# Tuning a helical minibinder against an immunity protein

The starting design is an 81-residue helical minibinder that rests its third and fourth helices against the target, an Immunity protein 63 domain-containing protein from Actinomycetota.

Target sequence: MRRTTPDPELDALERRAHAIGERIGAPRAAYPPFGTRLDAGYPNVDRRDGAWVWEVHERGRLLEHRTTRDEDEILYWIFVDVTRWMGQEWARGRPSYAPDTRVTWAGRILELLADLEPRWLERFLREEDSWLSTVRWPDGPPDPYGGSWARRVRRRLRGPRSPPG

Starting design: MEERRRELWERMRKKYREILKRAGGKADPEDVEEMRELLKKPPSEVVVRKLFIIGRSMYLAGLVEKEEYSELEKLLDEYLE

Computed backbone of the complex, before any changes:
């Protein structure tokens, strides 16, 4: 037993997250642990006082702490993390995009979020604009207000060829 | 279930030890030491996940082959079922 205290609502969230992630082929390894702290700078998901909890610990120090009662909110946090994990792996072993190596893995994140839930992609573009706008996208910076940007990015990233590296 | 996890753990340990023998001299010394310490512990979700995190870091750095990494990921996925 990995969890110290059974929590059927946490177990149900885990099952729902796994079911959702099947759409993008997410491996179990890509999900944060539910009910278990790694203390390795990686997130864990828990439930306390009727709220979903997202925490990151490292060497006994709390680095991040978020709570919500909204299931869509905790699922968004989970899938931003899952798609980041998958995007990094997807980019591994591909030629780098010479103007900016972030294009390959960040673009994969955007593609995966769009496949999961377009509203999550739109939100991600708004919330992560501070760094996404600095990426040297082949077609210019993302438009934080528009879903049409997501369609343009998906079209550009669907090609069979990464930039030469 | 516990017998299956023990079998999966033994396969994981073997793979990580092979990786350490082959590539440990090229990896971050702190990661190597932590991996060695984790491999001495009884299996648990925390132990297997921490090991995988280090192994993934080595894979992303080009010290672990894709086939090896894929096998470790599959073993972890089965362990977590």
């Amino acid at each position: 037993m990995r969890r110290t205290t059974p929590d059927p609502e946490l177990d149900a969230l885990e099952r729902r997250a796994h079911a959702i992630g099947e759409r993008i082929g997410a491996p179990r390894a890509a999900y944060p642990p539910f009910g278990t702290r790694l203390d390795a700078g990686y997130p864990n998901v828990d439930r306390r006082d009727g709220a979903w909890v997202w925490e990151v610990h490292e060497r006994g120090r709390l680095l991040e702490h978020r709570t919500t009662r909204d299931e869509d909110e905790i699922l968004y946090w989970i899938f931003v993390d899952v798609t980041r994990w998958m995007g990094q792996e997807w980019a591994r072993g591909r030629p780098s995009y010479a103007p900016d190596t972030r294009v390959t893995w960040a673009g994969r994140i955007l593609e995966l979020l769009a496949d999961l839930e377009p509203r999550w992609l739109e939100r991600f573009l708004r919330e992560e604009d501070s760094w996404l706008s600095t990426v040297r996208w082949p077609d210019g910076p993302p438009d934080p207000y528009g879903g049409s940007w997501a369609r343009r990015v998906r079209r550009r990233l669907r090609g069979p060829r990464s930039p030469p590296g | 279930m516990e017998e299956r996890r023990r079998e999966l753990w033994e396969r994981m340990r073997k793979k990580y030890r092979e990786i350490l023998k082959r590539a440990g001299g090229k990896a971050d010394p702190e990661d190597v030491e932590e991996m060695r310490e984790l491999l001495k512990k009884p299996p648990s979700e925390v132990v297997v996940r921490k090991l995988f995190i280090i192994g993934r870091s080595m894979y992303l750095a080009g010290l672990v082959e894709k086939e090896e990494y894929s096998e470790l990921e599959k073993l972890l996925d089965e362990y977590l079922e």

Along binder helix 3, Glu45, Val46, Arg49 and Ile53 meet a target loop running from Tyr31 to Tyr42, while Phe52, Arg56, Tyr59 and Leu60 face the target helix bearing Trp85, Gln88, Glu89 and Arg92. Binder helix 4 lies across target Pro27, Arg28 and Ala29 and also reaches Glu89. All structures and changes in binding described here are computed predictions, with no measurement to confirm them.

## Helix 3 and the binder's C-terminus

What happens with R56G?

The variant is predicted to bind far worse than its parent, the starting design. Binder Arg56 lies against target Trp85, hydrogen-bonds to that residue's backbone and to Gln88, and forms a salt bridge with Glu89. Glycine has no side chain to do this and may also loosen the helix. No reliable binding pose emerges.

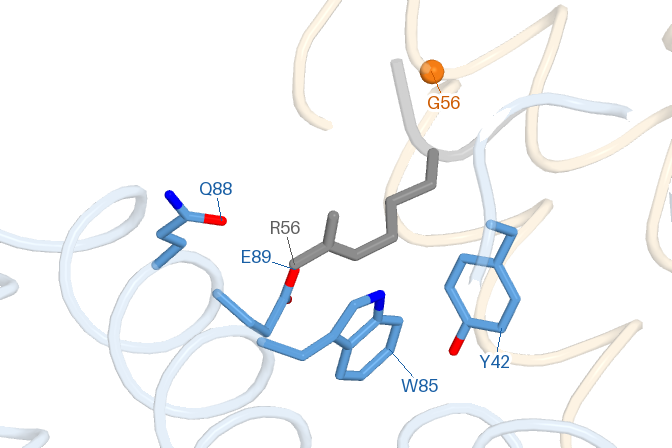
R56G beside target Trp85, Gln88 and Glu89, with the old side chain in gray, the new residue in orange and target residues in blue. Throughout, dashed lines are the polar contacts of just the one model drawn; the text counts only contacts that most of the models share.

How does glutamine fare there, in R56Q?

It also scores far below the parent, and its placement on the target is uncertain. Glutamine can form hydrogen bonds but is shorter than arginine and neutral, which suggests that the site needs reach, a positive charge opposite target Glu89, or both.

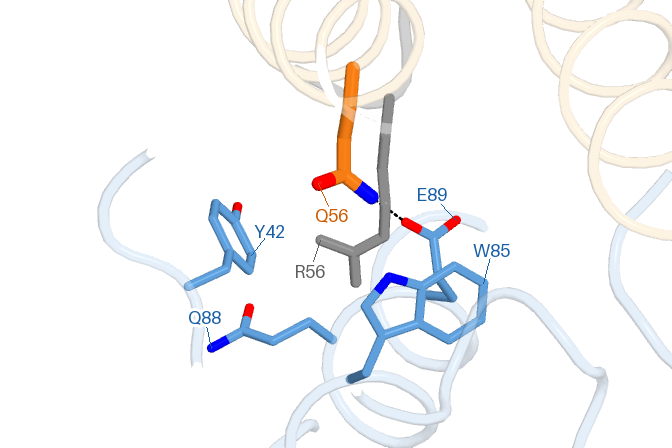
R56Q with target Tyr42, Trp85, Gln88 and Glu89.

What does R49V/E81W do?

The pair is expected to reduce affinity sharply. In the parent, binder Arg49 hydrogen-bonds to the backbone of target Tyr31 and rests on Pro33 and Leu38, while binder Glu81 only grazes target Arg28. The variant has no dependable pose. Valine cannot replace arginine's hydrogen bond, making it the likelier cause, though neither mutation is tested alone.

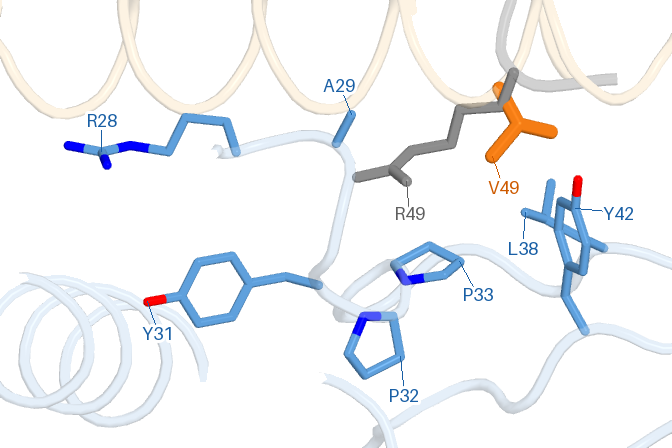
R49V near target Tyr31, Pro33 and Leu38.

And L60V/E81D?

This variant is predicted to bind worse, so the starting design remains the parent. Binder Asp81 gains a salt bridge with target Arg28, but the shorter Val60 hardly reaches target Arg92, where leucine packs. Elsewhere the binder gains packing on target Thr36 and Leu38, while its Phe52 leaves target Ala29 and the backbone-mediated hydrogen bonds to target Trp85 and Arg92 disappear. These losses along helix 3 seem to outweigh the gains.

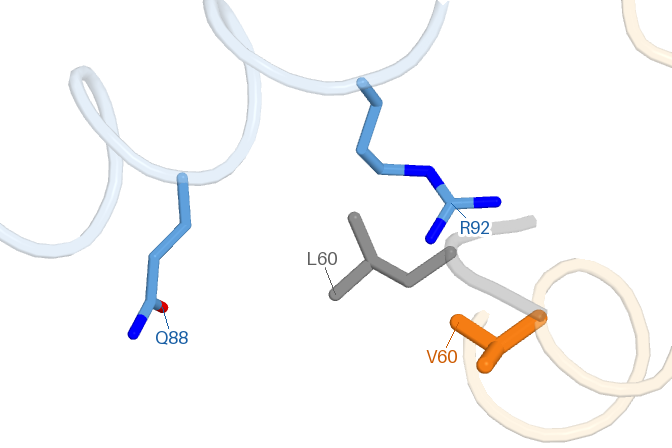
L60V next to target Gln88 and Arg92.

## Around target Trp85 and Glu89

What comes of K26E/I53L?

It is expected to enhance affinity and becomes the new parent. Binder Leu53 keeps isoleucine's contact with target Tyr42 and adds Trp85, plausibly because leucine branches farther from the backbone. Binder position 26 has no lasting target contact before or after, although binder Arg5 is no longer close to the like-charged target Arg2. Either mutation could contribute.

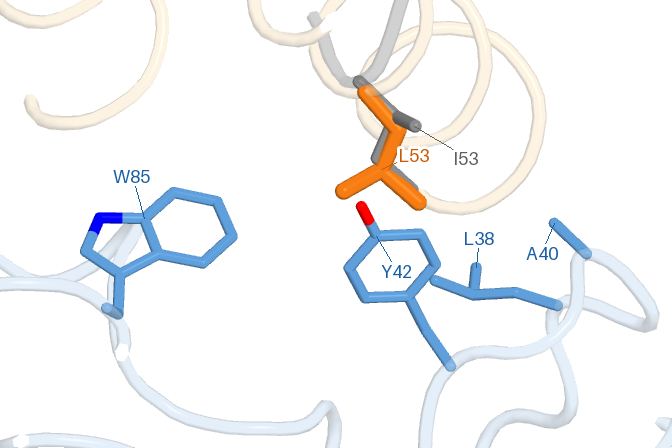
I53L among target Leu38, Ala40, Tyr42 and Trp85.

How does E73Q compare with this parent?

It is predicted to bind better and is carried forward. Binder Glu73 rests on target Pro27 but puts a negative charge near target Glu89. Glutamine, almost the same shape, keeps the packing and hydrogen-bonds to Glu89. Exchanging a repulsion for a hydrogen bond is the likely source of the gain.

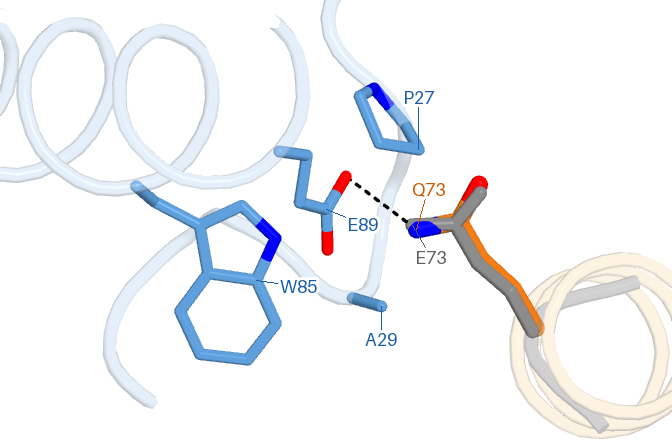
E73Q with target Pro27, Ala29, Trp85 and Glu89.

What if two arginines change together, as in R49N/R56E?

The variant scores far below the parent and cannot be placed with confidence. It gives up both the binder arginine that holds the target's Tyr31 loop and the one that engages target Trp85, Gln88 and Glu89. Binder Glu56 would probably repel Glu89 as well.

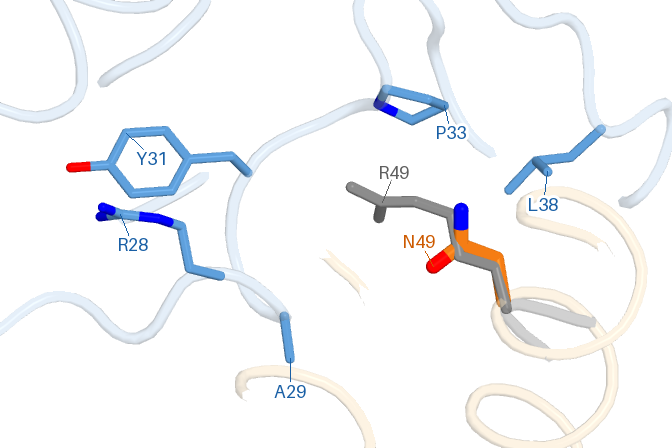
R49N, with the variant laid onto the parent's pose, near target Tyr31, Pro33 and Leu38.

What is the effect of G62Q/Q73F?

It is expected to reduce affinity greatly. Binder Phe73 touches target Pro27, Ala29 and Trp85 but cannot hydrogen-bond to Glu89. Meanwhile binder Phe52 loses target Ala29, and binder Leu53 and Arg56 lose, respectively, their packing and hydrogen bond with target Trp85. The ring may crowd its neighbors out of place. Binder Gln62 also loses glycine's faint contact with target Arg92, so the cause is not isolated.

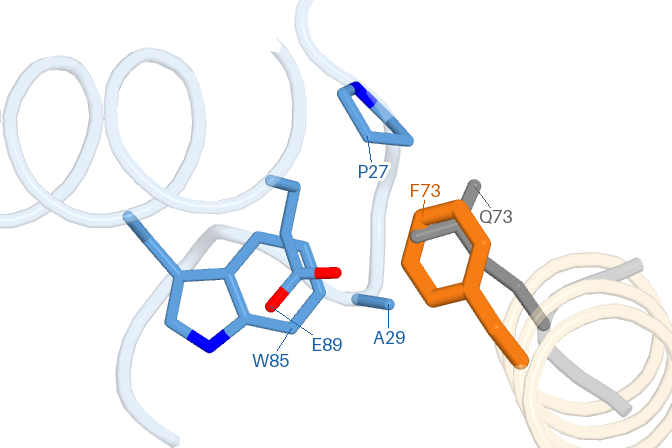
Q73F beside target Pro27, Ala29, Trp85 and Glu89.

What does adding a hydroxyl through F52Y do?

The variant scores level with the parent, which keeps Phe52. Both rings lie against target Ala29 and Trp85, and the hydroxyl finds no new partner, so the shared ring appears to be what matters.

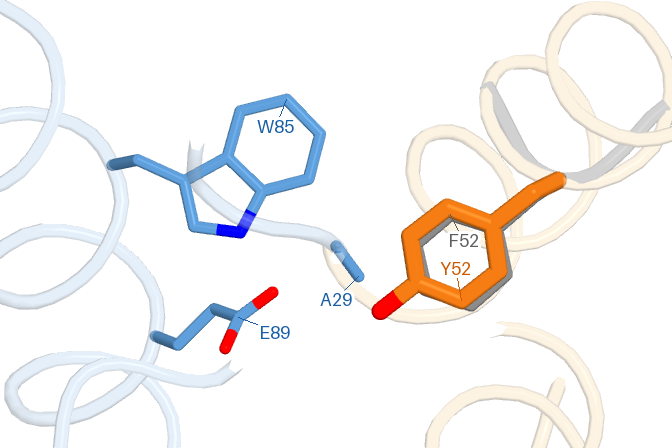
F52Y with target Ala29, Trp85 and Glu89.

## The ends and middle of helix 3

How does E45R/R56Q turn out?

It is predicted to bind far worse, with no trustworthy pose. Binder Glu45 forms a salt bridge with target Arg2 and a hydrogen bond with Thr36, and arginine there would face a like charge. However, R56Q alone is already very damaging in the starting design, so this says little about E45R.

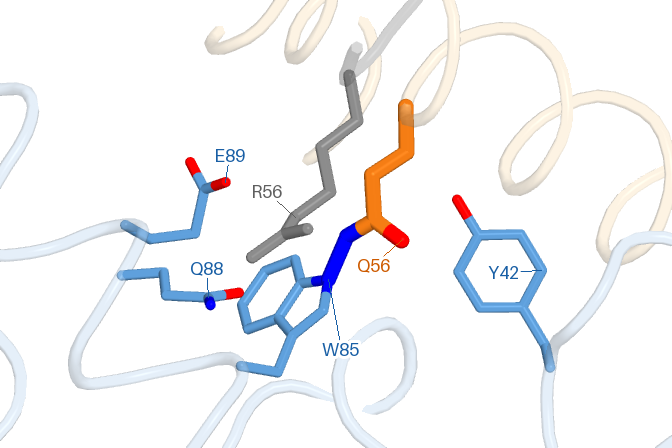
R56Q facing target Tyr42, Trp85, Gln88 and Glu89.

What about L53M/Q73E?

This pair scores far below the parent. Binder Met53 retains target Tyr42 but loses Trp85, and binder Glu73 trades the hydrogen bond to target Glu89 for the original like-charge pairing. The earlier E73Q result suggests that this reversal explains part of the drop, and methionine may add to it.

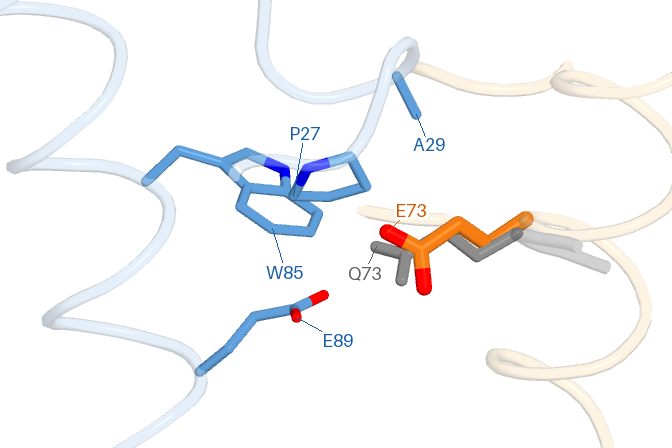
Q73E near target Pro27 and Glu89.

Where does E45K/Y59H land?

It is expected to reduce affinity by a wide margin. Binder Lys45 loses glutamate's bonds to target Arg2 and Thr36. Binder His59 hydrogen-bonds to target Arg92 but lacks tyrosine's packing there. Despite new packing on target Thr36 and Leu38, binder Arg56 loses its hydrogen bonds to target Trp85 and Gln88, and binder Gln73 leaves target Pro27. Changes at the helix ends seem to disturb the center.

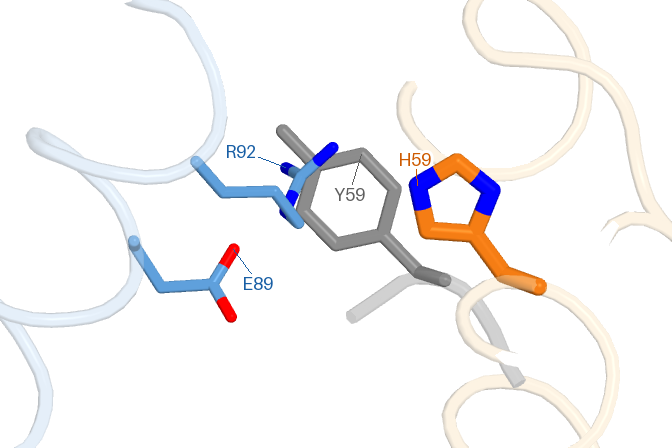
Y59H beside target Glu89 and Arg92.

What follows from L53V/G62F?

Predicted binding is about the same, and the parent stays. Binder Val53 keeps target Tyr42 but no longer reaches Trp85, while binder Phe62 settles against target Arg92 and Gly93. The backbone of binder Val64 also gains a hydrogen bond to Arg92, and binder Lys50 meets target Leu38. Gains at the edge may offset a loss in the middle.

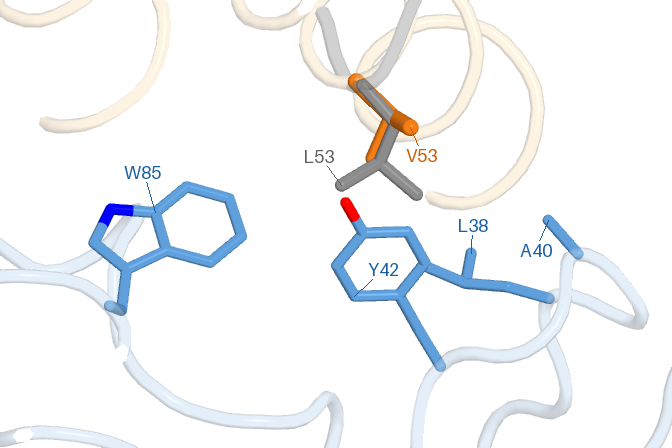
L53V among target Leu38, Ala40, Tyr42 and Trp85.

How does the design respond to E45D/F52W?

It is predicted to bind far worse, and no convincing pose is found. Aspartate keeps the charge but may be too short for target Arg2 and Thr36, and tryptophan may be too large for phenylalanine's place against target Ala29 and Trp85. Without a pose, both explanations remain conjecture.

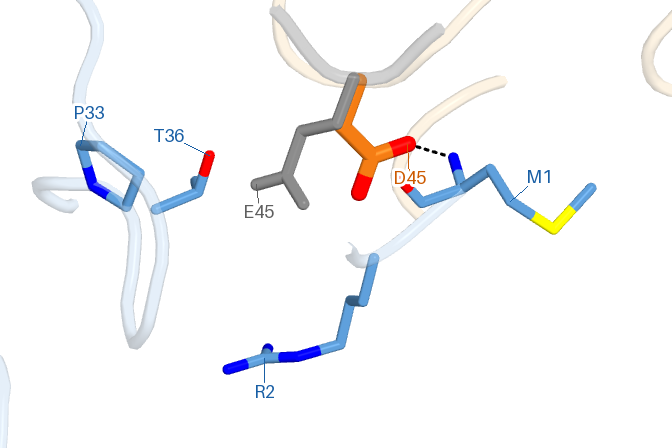
E45D with target Met1, Arg2, Pro33 and Thr36.

## Across helices 3 and 4

What happens when two leucines shrink, in L51A/L76V?

The variant scores above the parent and takes its place. Binder position 51 makes no steady target contact in either form, and binder Val76 only brushes target Ala29, where leucine packs. The contacts do not explain the gain, though the helices might fit together differently.

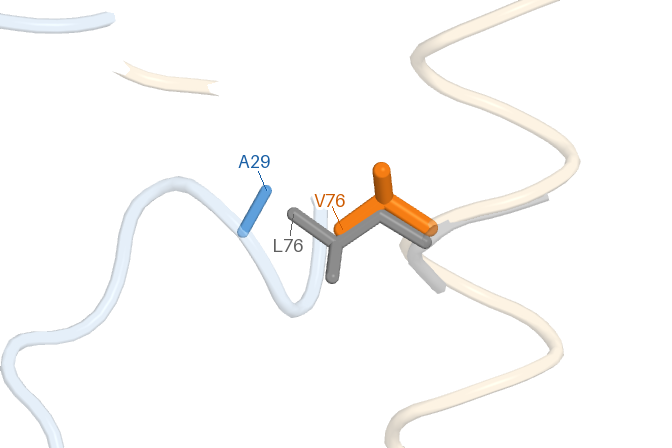
L76V next to target Ala29.

What does R56A do in this parent?

It is expected to reduce affinity steeply and is not kept. Binder Ala56 still touches target Trp85, but the hydrogen bonds and the salt bridge to target Glu89 are gone. Since alanine suits helices well, the loss of arginine's interactions is a likelier explanation than helix instability.

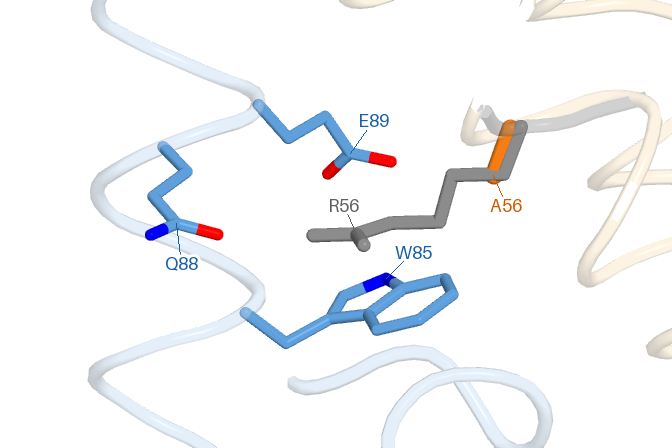
R56A with target Trp85, Gln88 and Glu89.

## The whole interface

The best design carries K26E/L51A/I53L/E73Q/L76V and is predicted to bind far better than the start, with a confidently modelled interface.

Final design: MEERRRELWERMRKKYREILKRAGGEADPEDVEEMRELLKKPPSEVVVRKAFLIGRSMYLAGLVEKEEYSELQKLVDEYLE

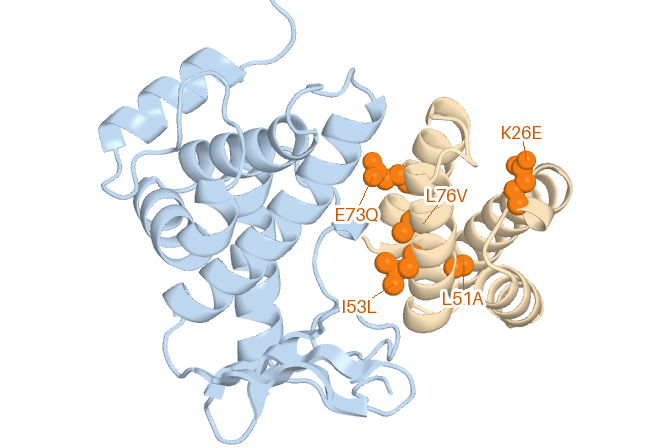
The final complex, with the target in pale blue, the binder in pale orange and side chains that differ from the start as orange spheres.

What does this target want from a binder?

The predictions most clearly favor arginine at binder position 56, spanning target Trp85, Gln88 and Glu89. They also favor a neutral hydrogen-bond donor at 73, where glutamine joins binder Tyr69 in bonding to Glu89. Nearby, phenylalanine or tyrosine suits binder position 52, and leucine at 53 bridges target Tyr42 and Trp85, although its benefit is never isolated.

Around this center, the best model has binder Val46 and Arg49 on the target's Leu38 loop, binder Tyr59 on target Arg92, and binder Leu60 now on target Gln88. Binder Asp77 bonds to the backbone of target Arg28 and Ala29, and binder Leu80 rests on Arg28, though neither is varied. Binder Glu45 is retained but is not among the final contacts, and its replacements all come with a second mutation.

The predictions argue against replacing Arg56 or setting an acid beside target Glu89. Less directly, through paired mutations, they disfavor shortening binder Arg49 or Leu60, a positive charge at 45, tryptophan at 52 and a bulky ring at 73. New contacts appear to be worth little when they come at the expense of the hydrogen bonds around target Trp85 and Glu89.